# Tuning a minibinder against a PadR family regulator

A tyrosine on a target helix offered an aromatic face to pack against and a hydroxyl to hydrogen-bond with. It belonged to a PadR family transcriptional regulator from a Chloroflexota bacterium, and we followed a 67-residue minibinder designed against it. Every structure and outcome here came from computer prediction, not from experiment.

The target: MKLEYFIIGLLKLKPLTGYDLKKFLDIEGRFIRRRTPLSQIYNTLNRMAENGLLTFENELQEGKPDRKVYTVTSKGDEYFMAWLTAPHQPSFRFQERDFLGKIMFAYYLDTPTILQQLRTELDYRKEQIAAFRPRSRALQVSPAFDGNLEHAQAIADLLHEYGASSVDHYVSWLESTIQFFENWNAD

The starting binder: HMKPSELAHLIVTNVDYDKLTDEVKEKVNALAEVELEWWYSPPDDPEIIARLEKAAQEALDAIKASQ

That tyrosine was the target's Tyr19. The binder's first two helices met around it, while the loop between them lay along the target's Pro37 to Asn43. Each variant carried one or two swaps in the binder and was compared with the incumbent, the best design so far.

## Val15Gln

Following Val15Gln, the binder was predicted to bind more weakly. Its Val15 had hydrogen-bonded to the target's Asn43 through the backbone. Glutamine could in principle do likewise, but the variant had no reliable placement, so the contacts left the loss unexplained.

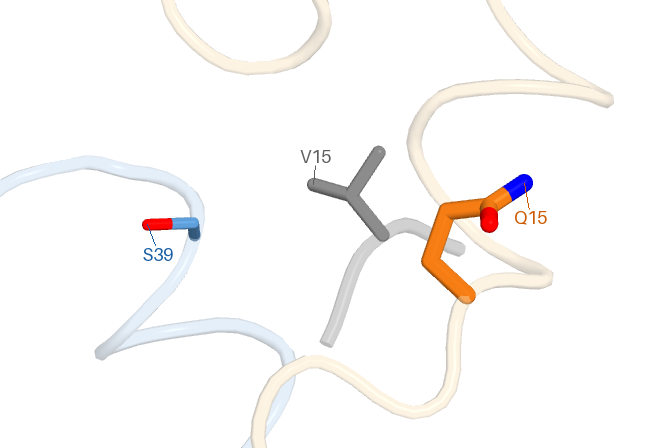
Val15Gln near the target's Ser39, with the old side chain gray, the new one orange and target residues blue. These views use one predicted model apiece and draw its polar contacts as dashes; the description keeps to bonds found in a majority of the models.

## Val15Tyr and Pro43Glu

With Val15Tyr and Pro43Glu, predicted affinity went down. The binder's Pro43 had rested against the target's Lys64, and the new complex was uncertain. Either extra bulk at position 15 or a loop loosened by losing proline might have been responsible.

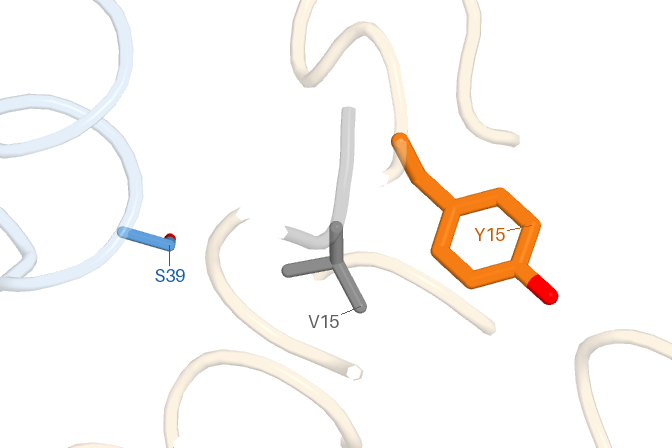
Val15Tyr near the target's Ser39.

## Asp18Gln and Glu33Tyr

Relative to the incumbent, Asp18Gln with Glu33Tyr was expected to bind worse. The binder's Asp18 had hydrogen-bonded to the target's Gln40, and its Glu33 had formed a salt bridge with the target's Arg35. Both negative charges went at once and no clear binding geometry emerged, so neither swap could be singled out.

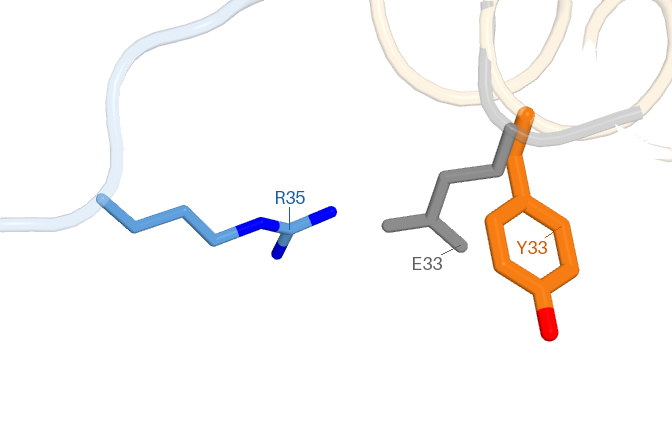
Glu33Tyr with the target's Arg35.

## His9Lys

The His9Lys variant looked like a worse binder in the prediction. On the first helix, histidine had hydrogen-bonded to the target's Tyr19 and packed against both that ring and Pro65. Lysine left the docking in doubt, perhaps because a flexible, charged chain could not replace a flat, polar ring.

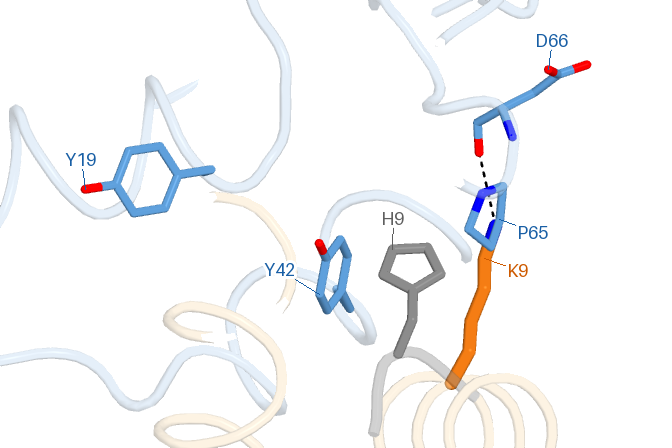
His9Lys among the target's Tyr19, Tyr42, Pro65 and Asp66.

## Tyr17Gln

Tyr17Gln was computed to destabilize binding. This loop tyrosine had lain across the target's Pro37, Ser39 and Gln40, with its backbone bonded to Asn43. Glutamine gave no dependable complex, plausibly because it offered less surface for packing.

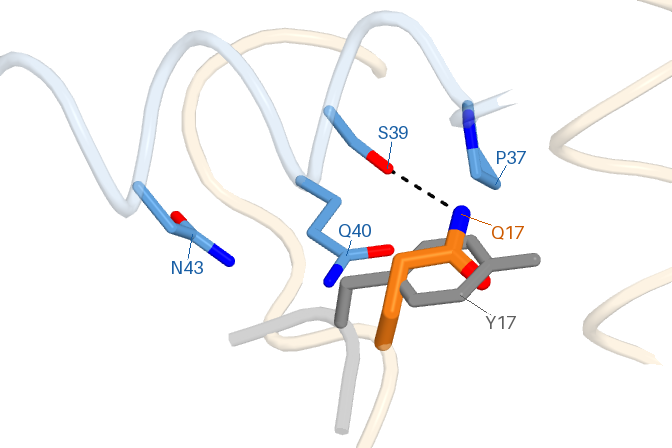
Tyr17Gln beside the target's Pro37, Ser39, Gln40 and Asn43.

## Tyr17Leu

After Tyr17Leu, modelled binding was weaker, and the binder's placement was again unclear. Leucine supplied hydrophobic surface but no ring, suggesting that this patch favored tyrosine's broad, flat shape.

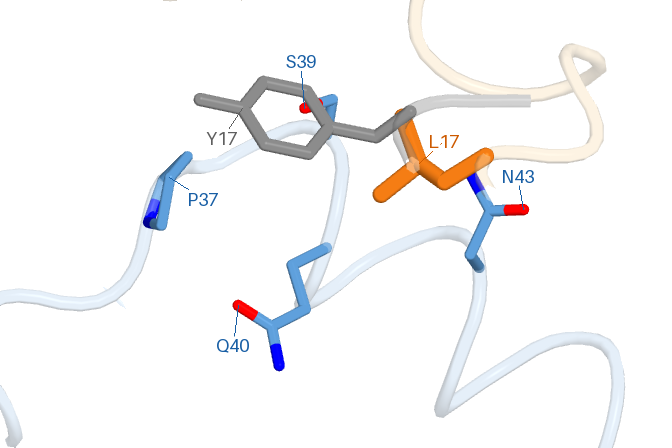
Tyr17Leu beside the target's Pro37, Ser39, Gln40 and Asn43.

## Ile48Leu

Ile48Leu raised predicted affinity and became the incumbent. Neither side chain, on the third helix, made steady contact with the target, but the binder's Trp38 gained a backbone hydrogen bond to the target's Lys64. Leucine generally suits helices better than isoleucine and may have helped indirectly by settling the fold.

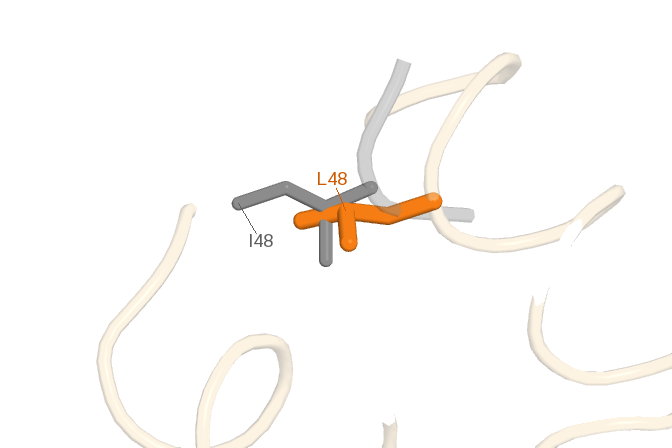
Ile48Leu, with no target residue close enough to draw.

## Asp18Glu and Ala32Val

Against the new incumbent, Asp18Glu with Ala32Val was expected to bind far worse, and no credible arrangement emerged. Glutamate lengthened the side chain that had bonded to the target's Gln40. Valine enlarged a second-helix alanine that had nestled against the target's Leu38. Either could have spoiled a close fit.

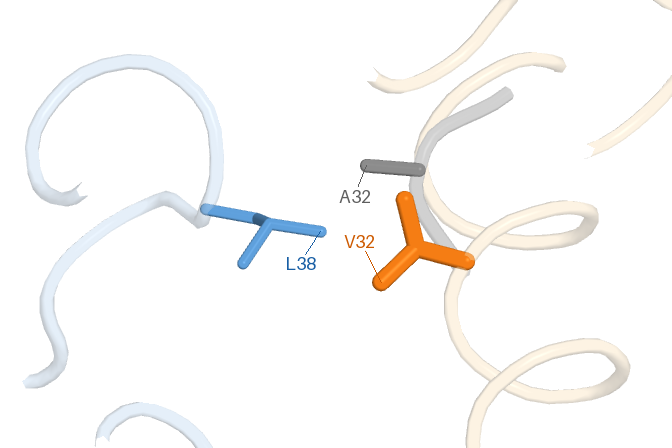
Ala32Val next to the target's Leu38.

## Ala32Arg

The Ala32Arg variant looked like a much poorer binder in the model, which could not place it reliably. A long, charged side chain presumably did not fit where a methyl group had met the target's hydrophobic Leu38.

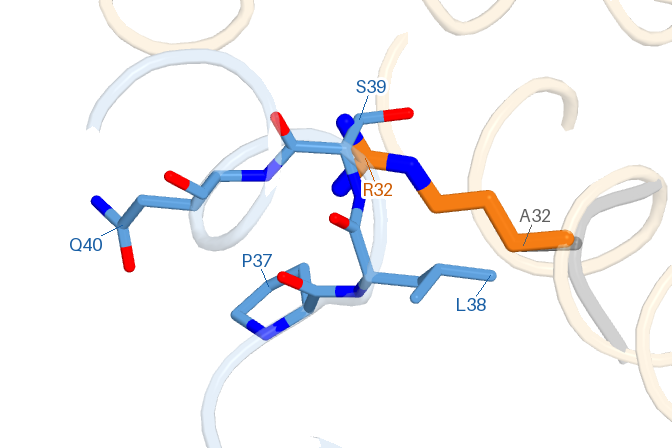
Ala32Arg laid onto the earlier design's pose, near the target's Pro37, Leu38, Ser39 and Gln40.

## Glu35Lys

The computed verdict on Glu35Lys was strongly destabilizing. This second-helix glutamate had both packed against and hydrogen-bonded to the target's Tyr19. With lysine the complex was unresolved, possibly because a long, positive side chain suited neither the space nor a target surface already carrying several lysines.

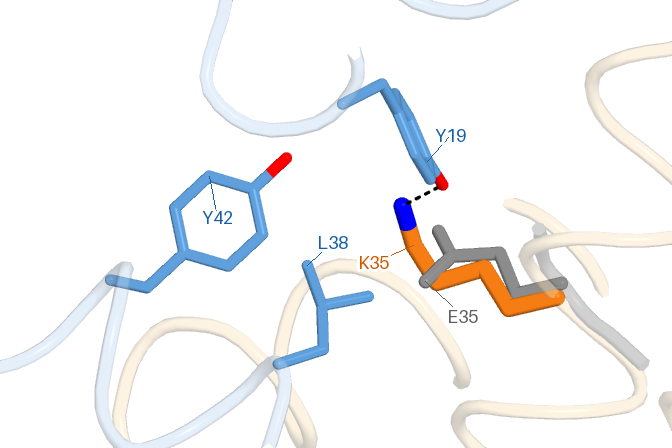
Glu35Lys among the target's Tyr19, Leu38 and Tyr42.

## Tyr17Arg

Following Tyr17Arg, predicted binding was much weaker, with no trustworthy geometry. Arginine has a flat end, but it is charged and flexible. Like glutamine and leucine, it apparently could not reproduce the ring's fit over the target's Pro37, Ser39 and Gln40.

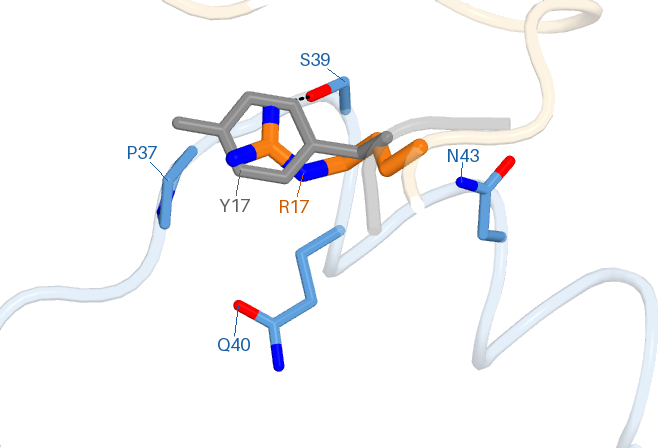
Tyr17Arg beside the target's Pro37, Ser39, Gln40 and Asn43.

## Val28Ser

With Val28Ser, predicted affinity fell sharply and the docking became uncertain. This second-helix valine had only grazed the target's Ser39, too little to explain the drop. A small polar serine may have weakened the binder's own packing.

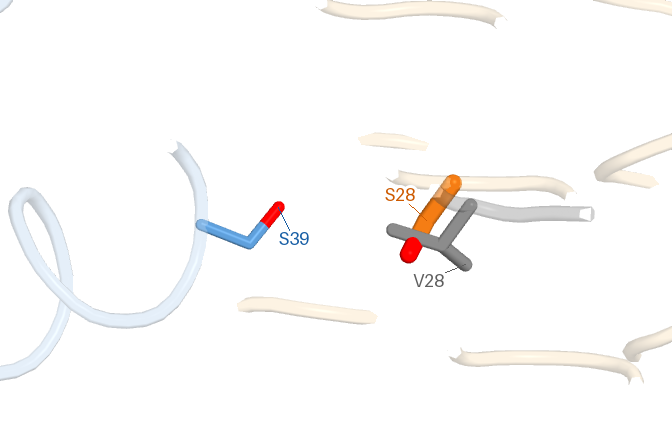
Val28Ser laid onto the earlier design's pose, near the target's Ser39.

## Val12Phe

Relative to the incumbent, Val12Phe was expected to bind far worse. The first-helix valine had packed against the target's Leu38 while its backbone bonded to Ser39. Phenylalanine yielded no convincing complex, and its ring probably needed more room than that close approach allowed.

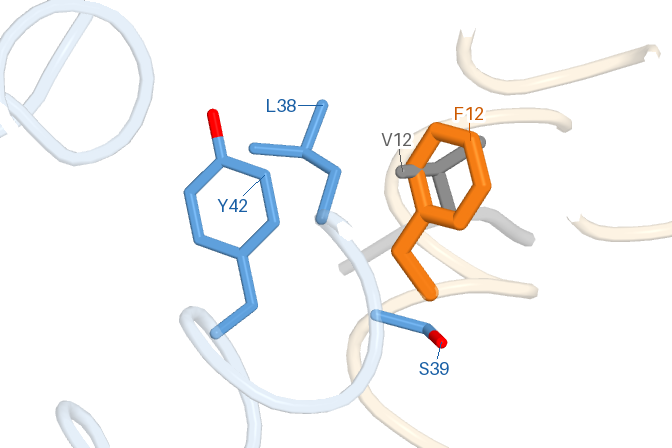
Val12Phe among the target's Leu38, Ser39 and Tyr42.

## Ser5Gly

The Ser5Gly variant looked like a better binder in the prediction and took over as incumbent, keeping Ile48Leu. Serine, early in the first helix, had made no lasting target contact, and glycine merely brushed the target's Pro65. Removing the side chain may have eased the approach, but the contacts offered little explanation.

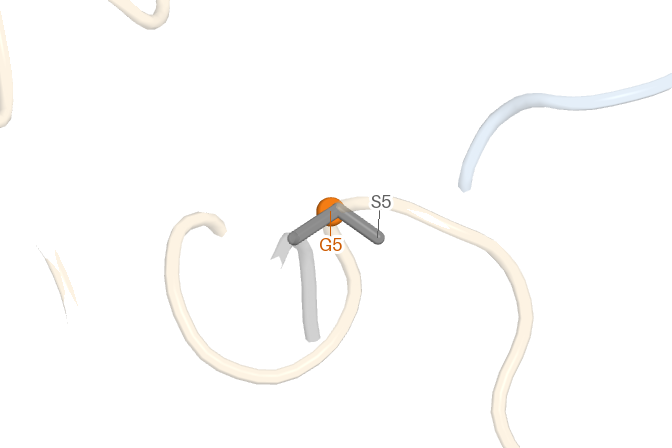
Ser5Gly, with no target residue near enough to show.

## Ala32Phe

Ala32Phe was computed to be severely destabilizing for binding, leaving the binder's position in doubt. Phenylalanine was hydrophobic, like the target's Leu38 opposite, so together with the arginine and valine variants it pointed to size as the likely problem.

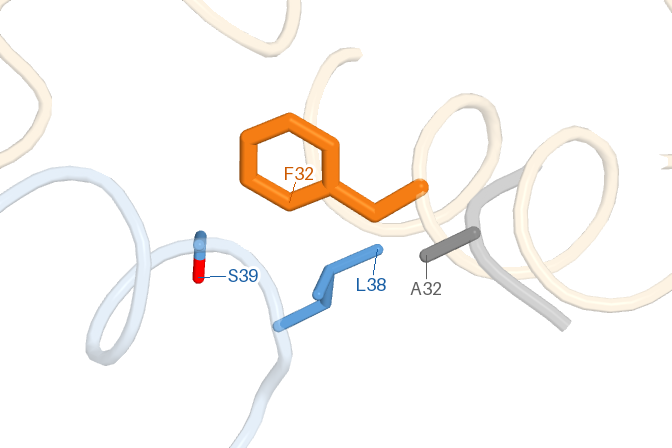
Ala32Phe near the target's Leu38 and Ser39.

## Trp38Gln

After Trp38Gln, modelled binding was far weaker. At the end of the second helix, glutamine kept the backbone bond to the target's Lys64 but lost tryptophan's packing against Lys64 and Pro65. The binder's Tyr40 also lost its hydrogen bond to the target's Asp20, and the binder's Pro43 came away from Lys64.

Regaining a salt bridge from the binder's Glu33 to the target's Arg35 did not compensate. The large ring seemed to brace this whole end of the interface.

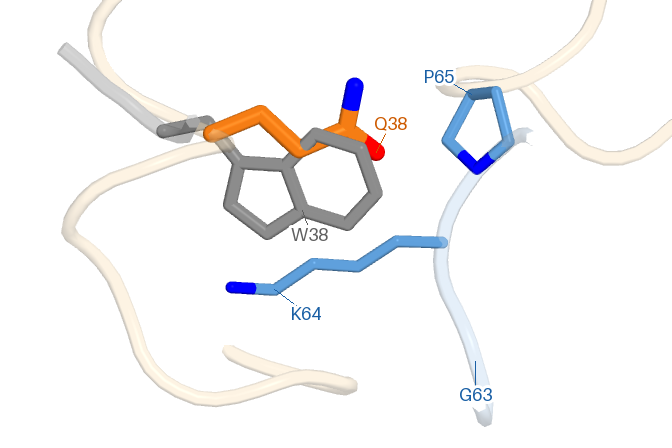
Trp38Gln beside the target's Gly63, Lys64 and Pro65.

## Ser41Ala

Ser41Ala left predicted affinity about level, and the incumbent stayed. Both residues bonded to the target's Lys64 through the binder's loop backbone, so the serine hydroxyl appeared dispensable.

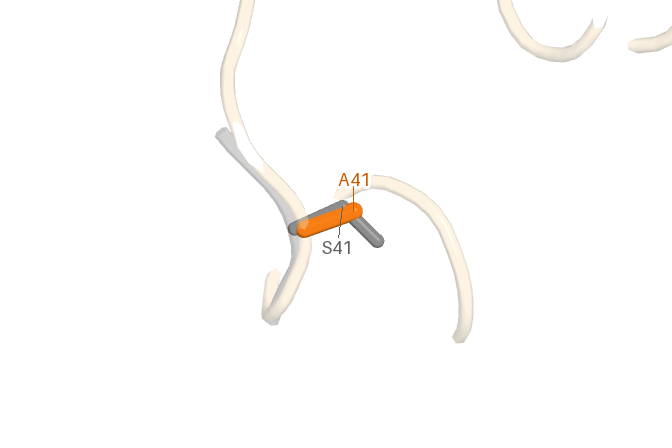
Ser41Ala, with no target residue close enough to draw.

## Asp16Val and Glu35Val

Relative to the incumbent, Asp16Val with Glu35Val was expected to bind better, and both were kept. The binder's loop position 16 only skimmed the target's Asn43, before and after. Its Val35 gave up the hydrogen bond to the target's Tyr19 but still packed against the ring.

Elsewhere, the binder's Glu6 gained packing on the target's Pro65, while the binder's Thr13 lost a backbone bond to the target's Asn46. A compact hydrophobic group may have suited Tyr19 better than either charged residue, though neither swap could be credited alone.

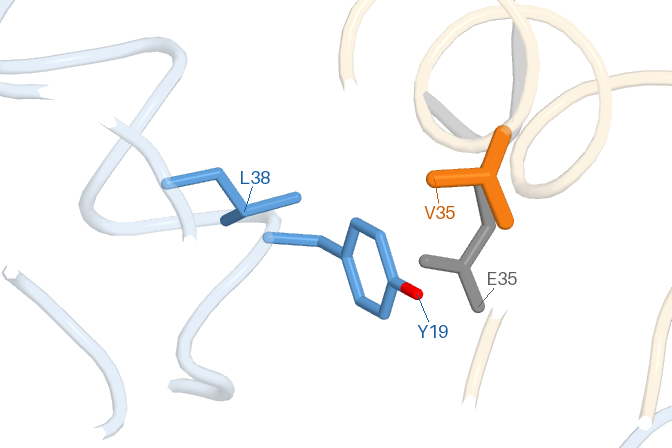
Glu35Val near the target's Tyr19 and Leu38.

## Ser5Gly, Asp16Val, Glu35Val and Ile48Leu

The best design overall carried these four swaps. It was predicted to bind far better than the start, with a confidently modelled interface.

Its sequence: HMKPGELAHLIVTNVVYDKLTDEVKEKVNALAEVVLEWWYSPPDDPELIARLEKAAQEALDAIKASQ

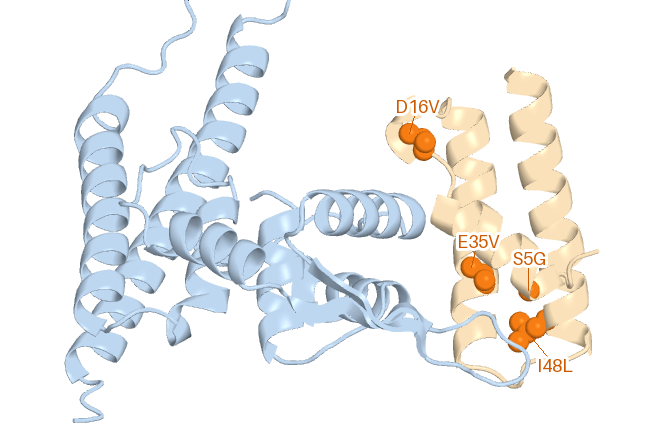
The final complex, with the target pale blue, the binder pale orange and the changed side chains as orange spheres.

## What this target wanted

The predictions favored surrounding the target's Tyr19 with the binder's His9, Val35, Leu36, Trp39 and Tyr40, although the last three were never varied. Position 9 preferred histidine's polar ring to lysine. Position 35 accepted a compact hydrophobic residue and disfavored lysine.

They also favored aromatic rings on both flanks: the binder's Tyr17 over the target's Pro37, Ser39 and Gln40, and its Trp38 against the target's Lys64 and Pro65. Opposite the target's Leu38, they favored small nonpolar residues, the binder's Val12 and Ala32. Backbone bonds to the target's Ser39, Asn43 and Lys64 completed the fit, and the binder's Asp18, changed only in paired swaps, kept its bond to the target's Gln40.

The changes to avoid, by these predictions, were adding bulk at binder positions 12 and 32, removing the rings at 9, 17 and 38, and making Val15 or Val28 polar.